# Tuning a minibinder against a LytTR family protein

The target is a LytTR family transcriptional regulator DNA-binding domain-containing protein from Bacteroidales.

Target sequence: MKKTGKIQYKHVIKRQKSVTLSTIKAQISKSIKETDRKRFAMIEDKERYACVEANEILYAEGDDKTAVVYVSEQRTFPLSVPIKKAIKQLMSLNKMVTISENCIVNANHISELGENYVVVNGKKLKLDQDRLKDIQNEVCIINIYINC

Starting binder: QSSSENTYGGIDLTNLTESQMERLAELLIKIDDAEERDRIFSKMPLTELAREFMRLLAKKSPNFVFIPSHQ

Here is the predicted structure of the unmutated complex.
Amino acid sequence: MKKTGKIQYKHVIKRQKSVTLSTIKAQISKSIKETDRKRFAMIEDKERYACVEANEILYAEGDDKTAVVYVSEQRTFPLSVPIKKAIKQLMSLNKMVTISENCIVNANHISELGENYVVVNGKKLKLDQDRLKDIQNEVCIINIYINC
Amino acid sequence: QSSSENTYGGIDLTNLTESQMERLAELLIKIDDAEERDRIFSKMPLTELAREFMRLLAKKSPNFVFIPSHQ
Repeated sequence: MKKTGKIQYKHVIKRQKSVTLSTIKAQISKSIKETDRKRFAMIEDKERYACVEANEILYAEGDDKTAVVYVSEQRTFPLSVPIKKAIKQLMSLNKMVTISENCIVNANHISELGENYVVVNGKKLKLDQDRLKDIQNEVCIINIYINC
Repeated sequence: QSSSENTYGGIDLTNLTESQMERLAELLIKIDDAEERDRIFSKMPLTELAREFMRLLAKKSPNFVFIPSHQ
């Protein structure tokens, strides 16, 4: 089994005996924010309603008339709404972060982060430079938590 | 637009009162199994009444968001 598509820095091999100081991780343990965000999305498409967990959503992108939500297991949900409206809804879900005005991704599914791009599900997506710091912090926090 | 309005396997919301719709939303919110919940949602008809029900459910639960396919 390949680990393709998983965040490669998220290694859960064993709870290591590292010195995990609550003082350093105090802000990381703000996972309470994660429990305050929405966990489920009810998505309407042309054929039916679907209900998926937030972490099954990979990313969404579109233009001023349409949007597409990409979900795990190669499922897609094309919408006849502007991406900006879809982003407003998707922003309430756990771990969803915008990388540009027209694209939102699930931070748990970022497998690579560059200066002006992220990779999600093997797809290279353009990252606006003014968002790099926020994305780096989110990705770095996840990596620190797992290694502790 | 649904072409199978007479499908006996679908969920018919037109016979429910507002109180019954709220109770149904509360029951769906409490289902922990994601596959079971998705199976139930897949039986909802593609009607304006069902869309309003999805909005009601999202309003009652802090855990759900509704993403409609059109405005």

Every structure and outcome here comes from a model's prediction, not from an experiment.

## 1. R51F

With R51F, binding is expected to fall far below that of the incumbent, the best design so far. Arg51, in binder helix 3, forms a salt bridge with target Glu44. Phenylalanine cannot pair with that charge, which may explain why no reliable complex emerges.

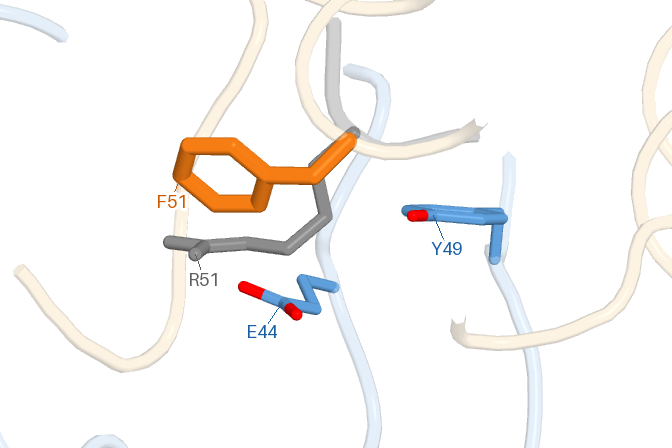
R51F near target Glu44 and Tyr49, with the old side chain gray, the new one orange and target residues blue. Each close-up shows one of several predicted models, with close polar atoms joined by dashes; some don't hold up in repeat predictions, and the text doesn't count them.

## 2. A50Q

The A50Q candidate is predicted to bind much more weakly than the incumbent. Ala50, also in binder helix 3, rests against target Tyr49. The candidate finds no convincing placement, perhaps because a long polar side chain suits this nonpolar contact poorly.

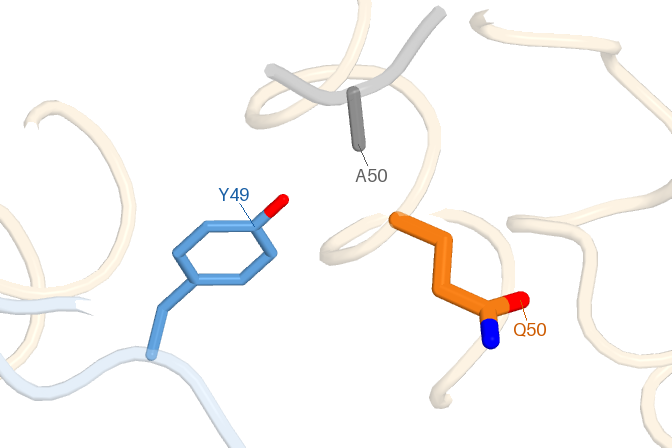
A50Q beside target Tyr49, with the candidate laid onto the earlier pose.

## 3. M44K and F64I

M44K with F64I probably makes a far looser binder. The binder's loop residue Met44 touches target Tyr49, while its strand residue Phe64 covers target Phe40, Met42 and Cys51. The binding mode becomes uncertain, and either the added charge or the missing ring could be responsible.

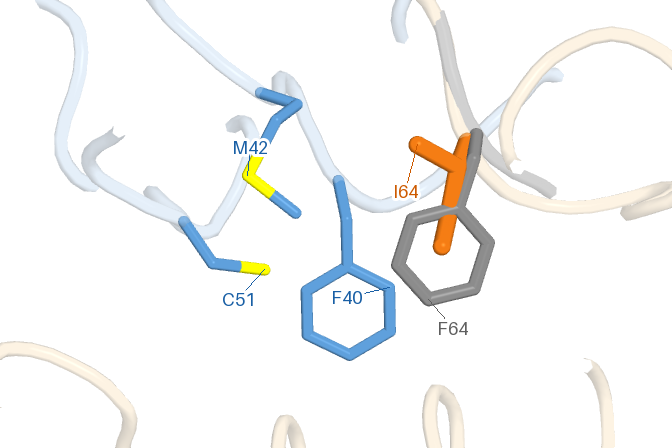
F64I near target Phe40, Met42 and Cys51.

## 4. L57K and Q71H

Combining L57K and Q71H is likely a setback. In binder helix 3, Leu57 lies against target Met42, whereas lysine finds no lasting partner. At the binder's tail, His71 hydrogen-bonds to target Lys85, which glutamine only grazed. Lost hydrophobic packing may outweigh that bond, though the mutations are not tested separately.

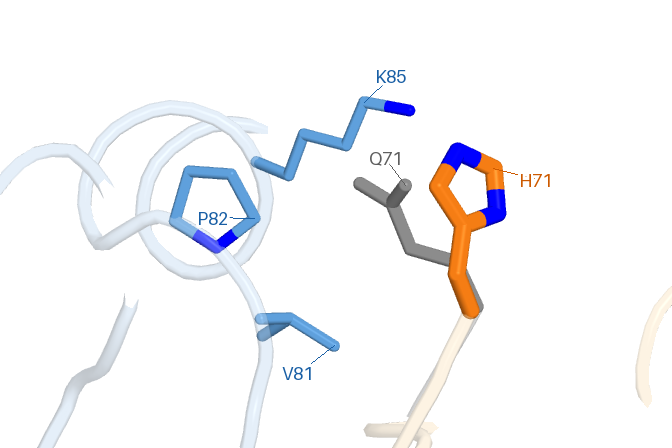
Q71H near target Val81, Pro82 and Lys85.

## 5. F66M

The F66M candidate's affinity is estimated to be far below the incumbent's. Phe66, on the binder strand, contacts target Met42, Glu44 and Tyr49. Methionine is also hydrophobic, yet gives no dependable pose, suggesting that the broad, flat ring matters.

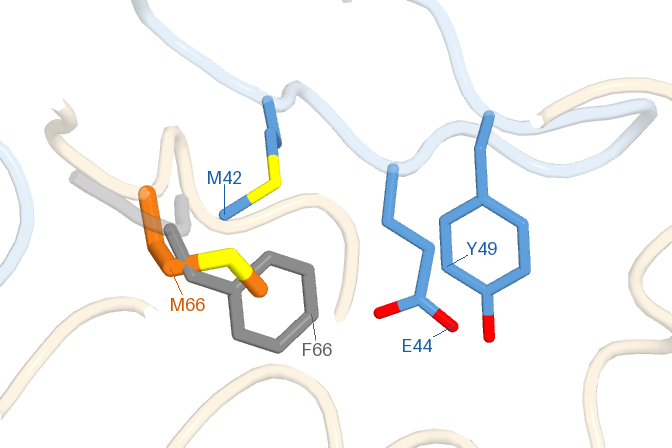
F66M by target Met42, Glu44 and Tyr49, with the candidate laid onto the earlier pose.

## 6. I67Y

With I67Y, binding is expected to drop sharply. Binder Ile67 pairs its backbone with target Met42 and Glu44 and sets its side chain against target Ile43 and Leu90. No clear docking remains with tyrosine, whose bulk may be hard to fit beside the paired strands.

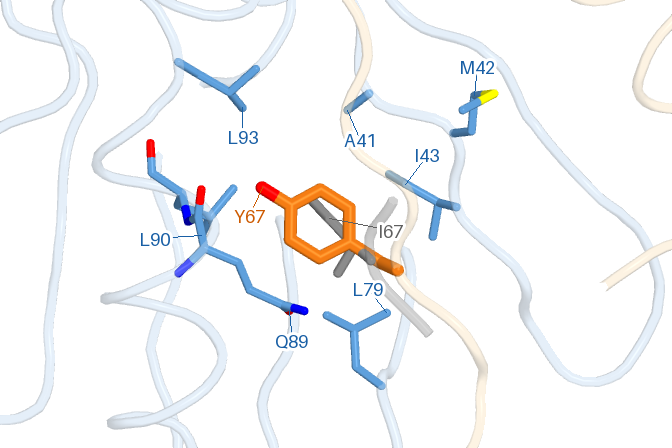
I67Y near target Ile43, Leu90 and their neighbors.

## 7. D38E and V65I

The candidate carrying D38E and V65I is predicted to bind less strongly than the incumbent. In binder helix 2, Glu38 keeps aspartate's salt bridge to target Arg48 but loses its packing and hydrogen bond with target Cys51. On the binder strand, Ile65 keeps valine's contacts and also reaches target Leu90. The losses at Cys51 seem the likelier cost, although neither mutation is isolated.

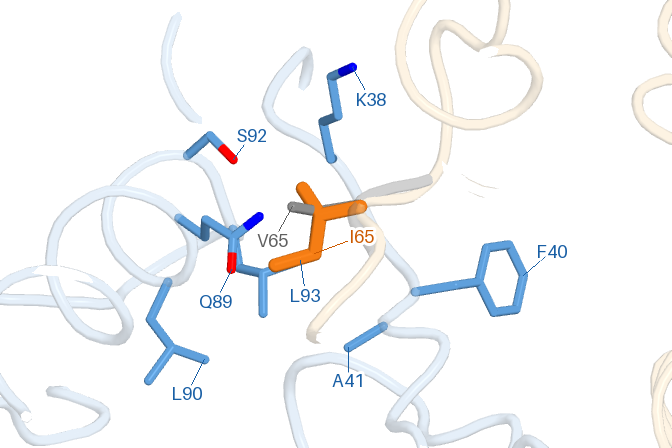
V65I near target Ala41, Gln89, Leu90 and Leu93.

## 8. D38F

D38F probably loosens binding. Binder Asp38 engages both target Arg48 and the backbone of target Cys51, while phenylalanine merely brushes them. Since glutamate also loses the backbone bond, the site seems to suit a short acidic side chain.

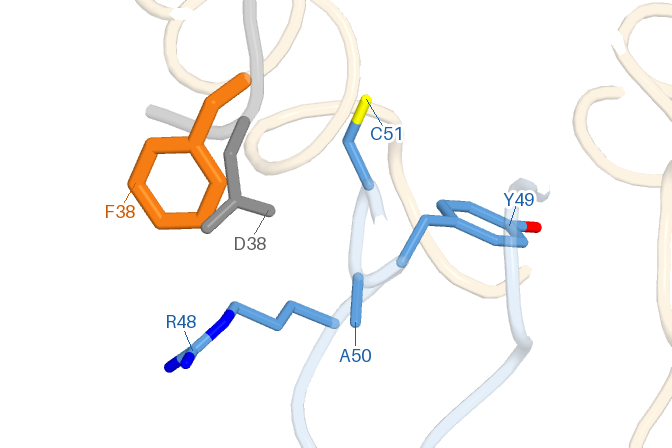
D38F near target Arg48 and Cys51.

## 9. M54G

M54G is likely a wash, so the incumbent stays. Met54, in binder helix 3, leans on target Tyr49; glycine gives up that contact and only skims target Met42. Binder Phe41 now reaches target Tyr49, which may compensate.

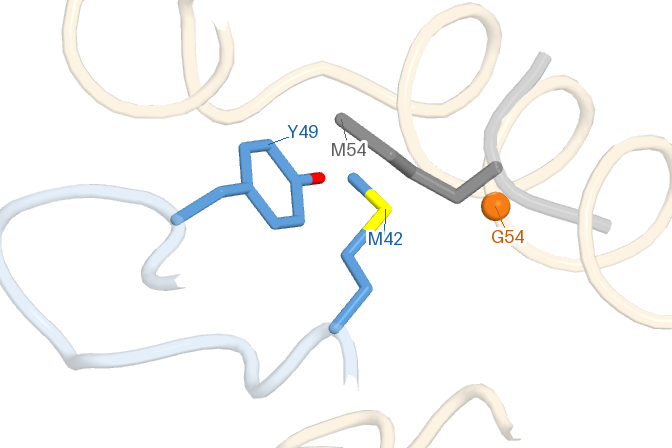
M54G near target Met42 and Tyr49.

## 10. F66S

Estimated affinity for F66S is much lower than the incumbent's. Small, polar serine replaces the binder ring that spans target Met42, Glu44 and Tyr49, and the complex cannot be placed reliably. Together with F66M, this points to a need for the ring.

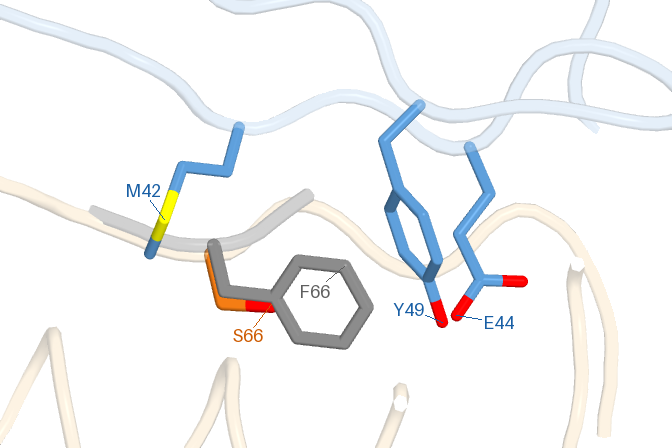
F66S near target Met42, Glu44 and Tyr49.

## 11. F41L and A50L

With F41L and A50L, binding is expected to decrease. Phe41, in binder helix 2, reaches target Met42 and Cys51, but leucine holds neither. Binder Leu50 still touches target Tyr49, as alanine did. The lost ring is the more evident suspect, though both mutations may contribute.

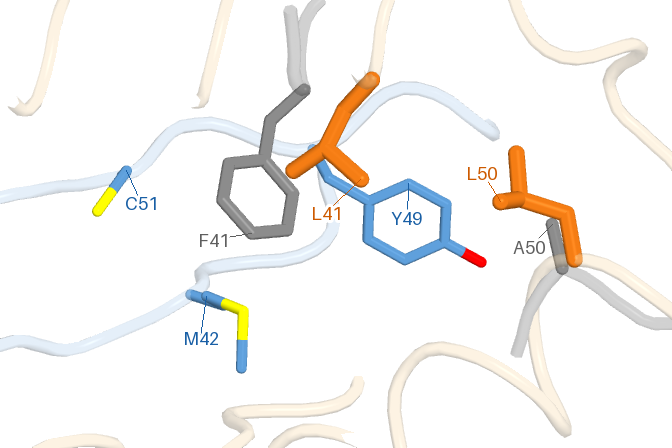
F41L and A50L near target Met42, Tyr49 and Cys51.

## 12. A50V and I67W

Pairing A50V with I67W is predicted to weaken binding greatly. Binder Val50 stays on target Tyr49. Binder Trp67 preserves the strand pairing and extends isoleucine's packing to target Ala41, Ile57, Gln89 and Leu93, while binder Val65 loses target Leu93. The wider contact does not explain the decline. Crowding would fit the I67Y result, but A50V may share the blame.

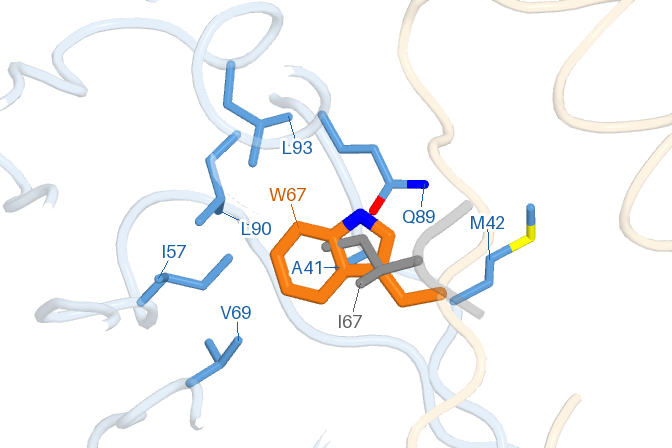
I67W near target Ala41, Ile57, Gln89, Leu90 and Leu93.

## 13. L46N

L46N probably binds far more loosely than the incumbent. The binder's loop residue Leu46 lies along target Glu47, Arg48 and Tyr49. Asparagine gives up packing with the last two and hydrogen-bonds to target Glu44, Tyr49 and the Lys46 backbone. A polar group here may cost more to strip of water than those bonds repay.

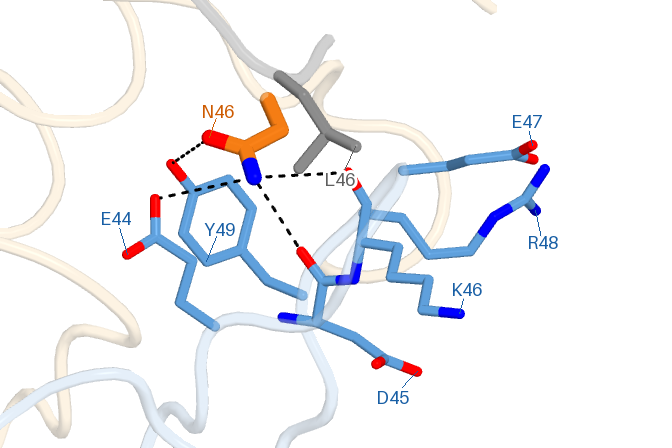
L46N beside the target stretch from Glu44 to Tyr49.

## 14. M54E and F64P

M54E with F64P is likely a major setback. The binder gains a charge where Met54 met target Tyr49 and loses the ring covering target Phe40, Met42 and Cys51. Proline also lacks a backbone NH and tends to disrupt strands. No trustworthy pose results, and the two effects cannot be separated.

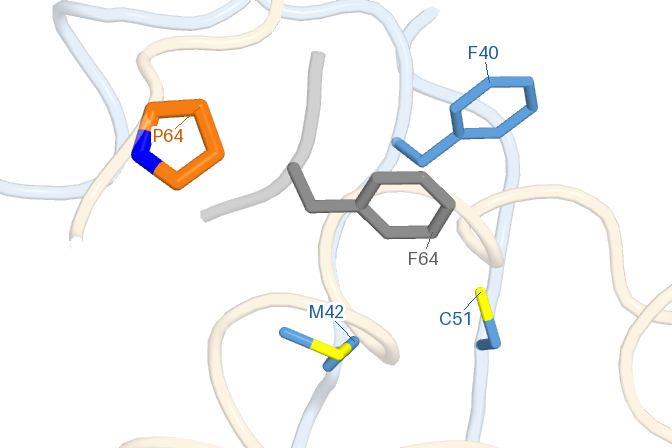
F64P near target Phe40, Met42 and Cys51, with the candidate laid onto the earlier pose.

## 15. R37L

The R37L candidate's affinity is estimated to be higher, and it becomes the incumbent. In binder helix 2, leucine touches target Phe40 and Cys51 just as arginine did, but an uncharged side chain plausibly suits this nonpolar patch better. Binder Ala34 also gains contact with target Phe40, and binder Phe41 with target Tyr49, while binder Asn63 loses some contacts.

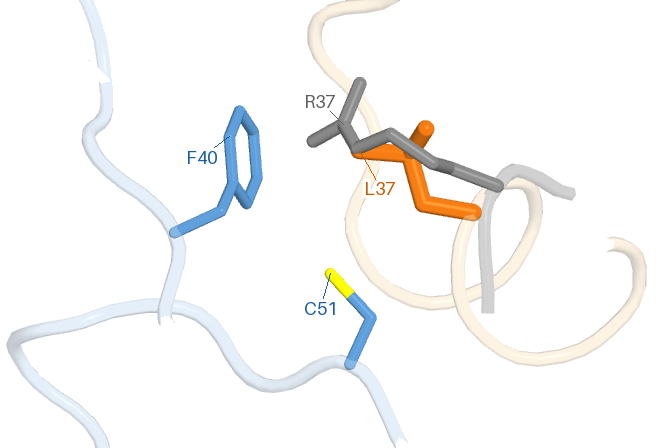
R37L near target Phe40 and Cys51.

## 16. P45K and L57N

Once P45K and L57N are added, binding is expected to fall steeply below the new incumbent's. The binder's loop residue Pro45 only grazed target Tyr49, while its Leu57 contacted target Met42. Neither replacement keeps a steady contact. As with L57K, a polar residue abandons target Met42, though losing proline's rigidity could also matter.

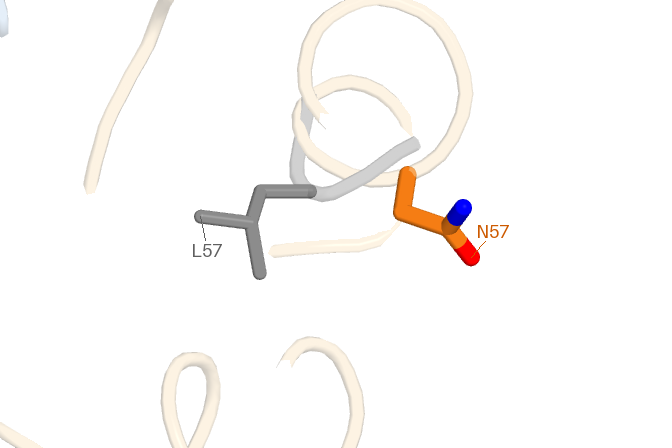
L57N, with the old binder laid onto the new pose and no target residue close enough to draw.

## 17. L46A and P62G

The candidate adding L46A and P62G is predicted to bind much more strongly, and it becomes the incumbent. Binder Ala46 gives up leucine's contacts with target Lys46 and Arg48, keeps target Glu47 and Tyr49, and adds a backbone hydrogen bond to that Glu47. In the loop before the binder strand, Gly62 loses proline's backbone bond to target Arg39, which now pairs with the binder's Asn63 backbone and forms a salt bridge with its Asp32. A smaller nonpolar residue and a freer loop may let the binder settle better, but neither mutation can take the credit alone.

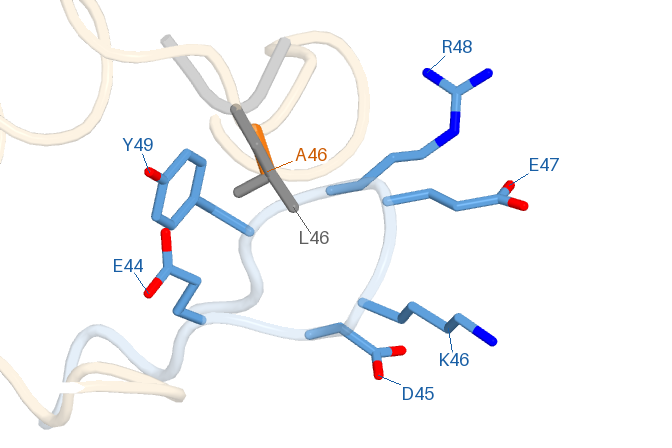
L46A beside the target stretch from Glu44 to Tyr49.

## The resulting design

The best design carries R37L, L46A and P62G. It is predicted to bind far better than the starting binder, with a confidently modelled interface.

Final sequence: QSSSENTYGGIDLTNLTESQMERLAELLIKIDDAEELDRIFSKMPATELAREFMRLLAKKSGNFVFIPSHQ

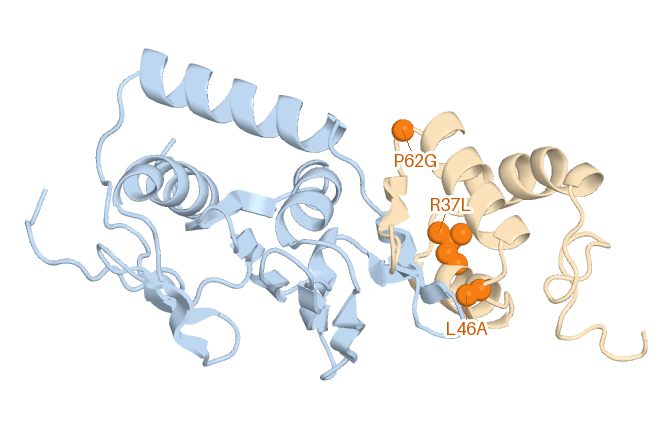
The whole final complex, with the target pale blue, the binder pale orange and the side chains changed from the start as orange spheres.

## What this target wants

The predictions favor a binder strand that pairs with the target backbone at Phe40, Met42 and Glu44. Along that strand, they favor phenylalanine at binder position 66, probably also at 64, and compact Val65 and Ile67 facing the target's helix at Gln89, Leu90 and Leu93.

The target's Phe40, Met42, Tyr49 and Cys51 appear to want nonpolar cover, supplied by binder Leu37, Phe41, Ala46, Ala50 and Leu57. Binder Met54 seems dispensable, and Gly62 is favored at least in combination with Ala46. Charges are favored where they have partners: binder Arg51 with target Glu44, and binder Asp38, which bonds to the target's Cys51 backbone and finally pairs with target Arg75 in place of Arg48.

The predictions argue against polar side chains at binder positions 46, 50 and probably 57, large rings at 38 or 67, and removing Arg51 or Phe66. Extra contacts alone do not guarantee tighter predicted binding.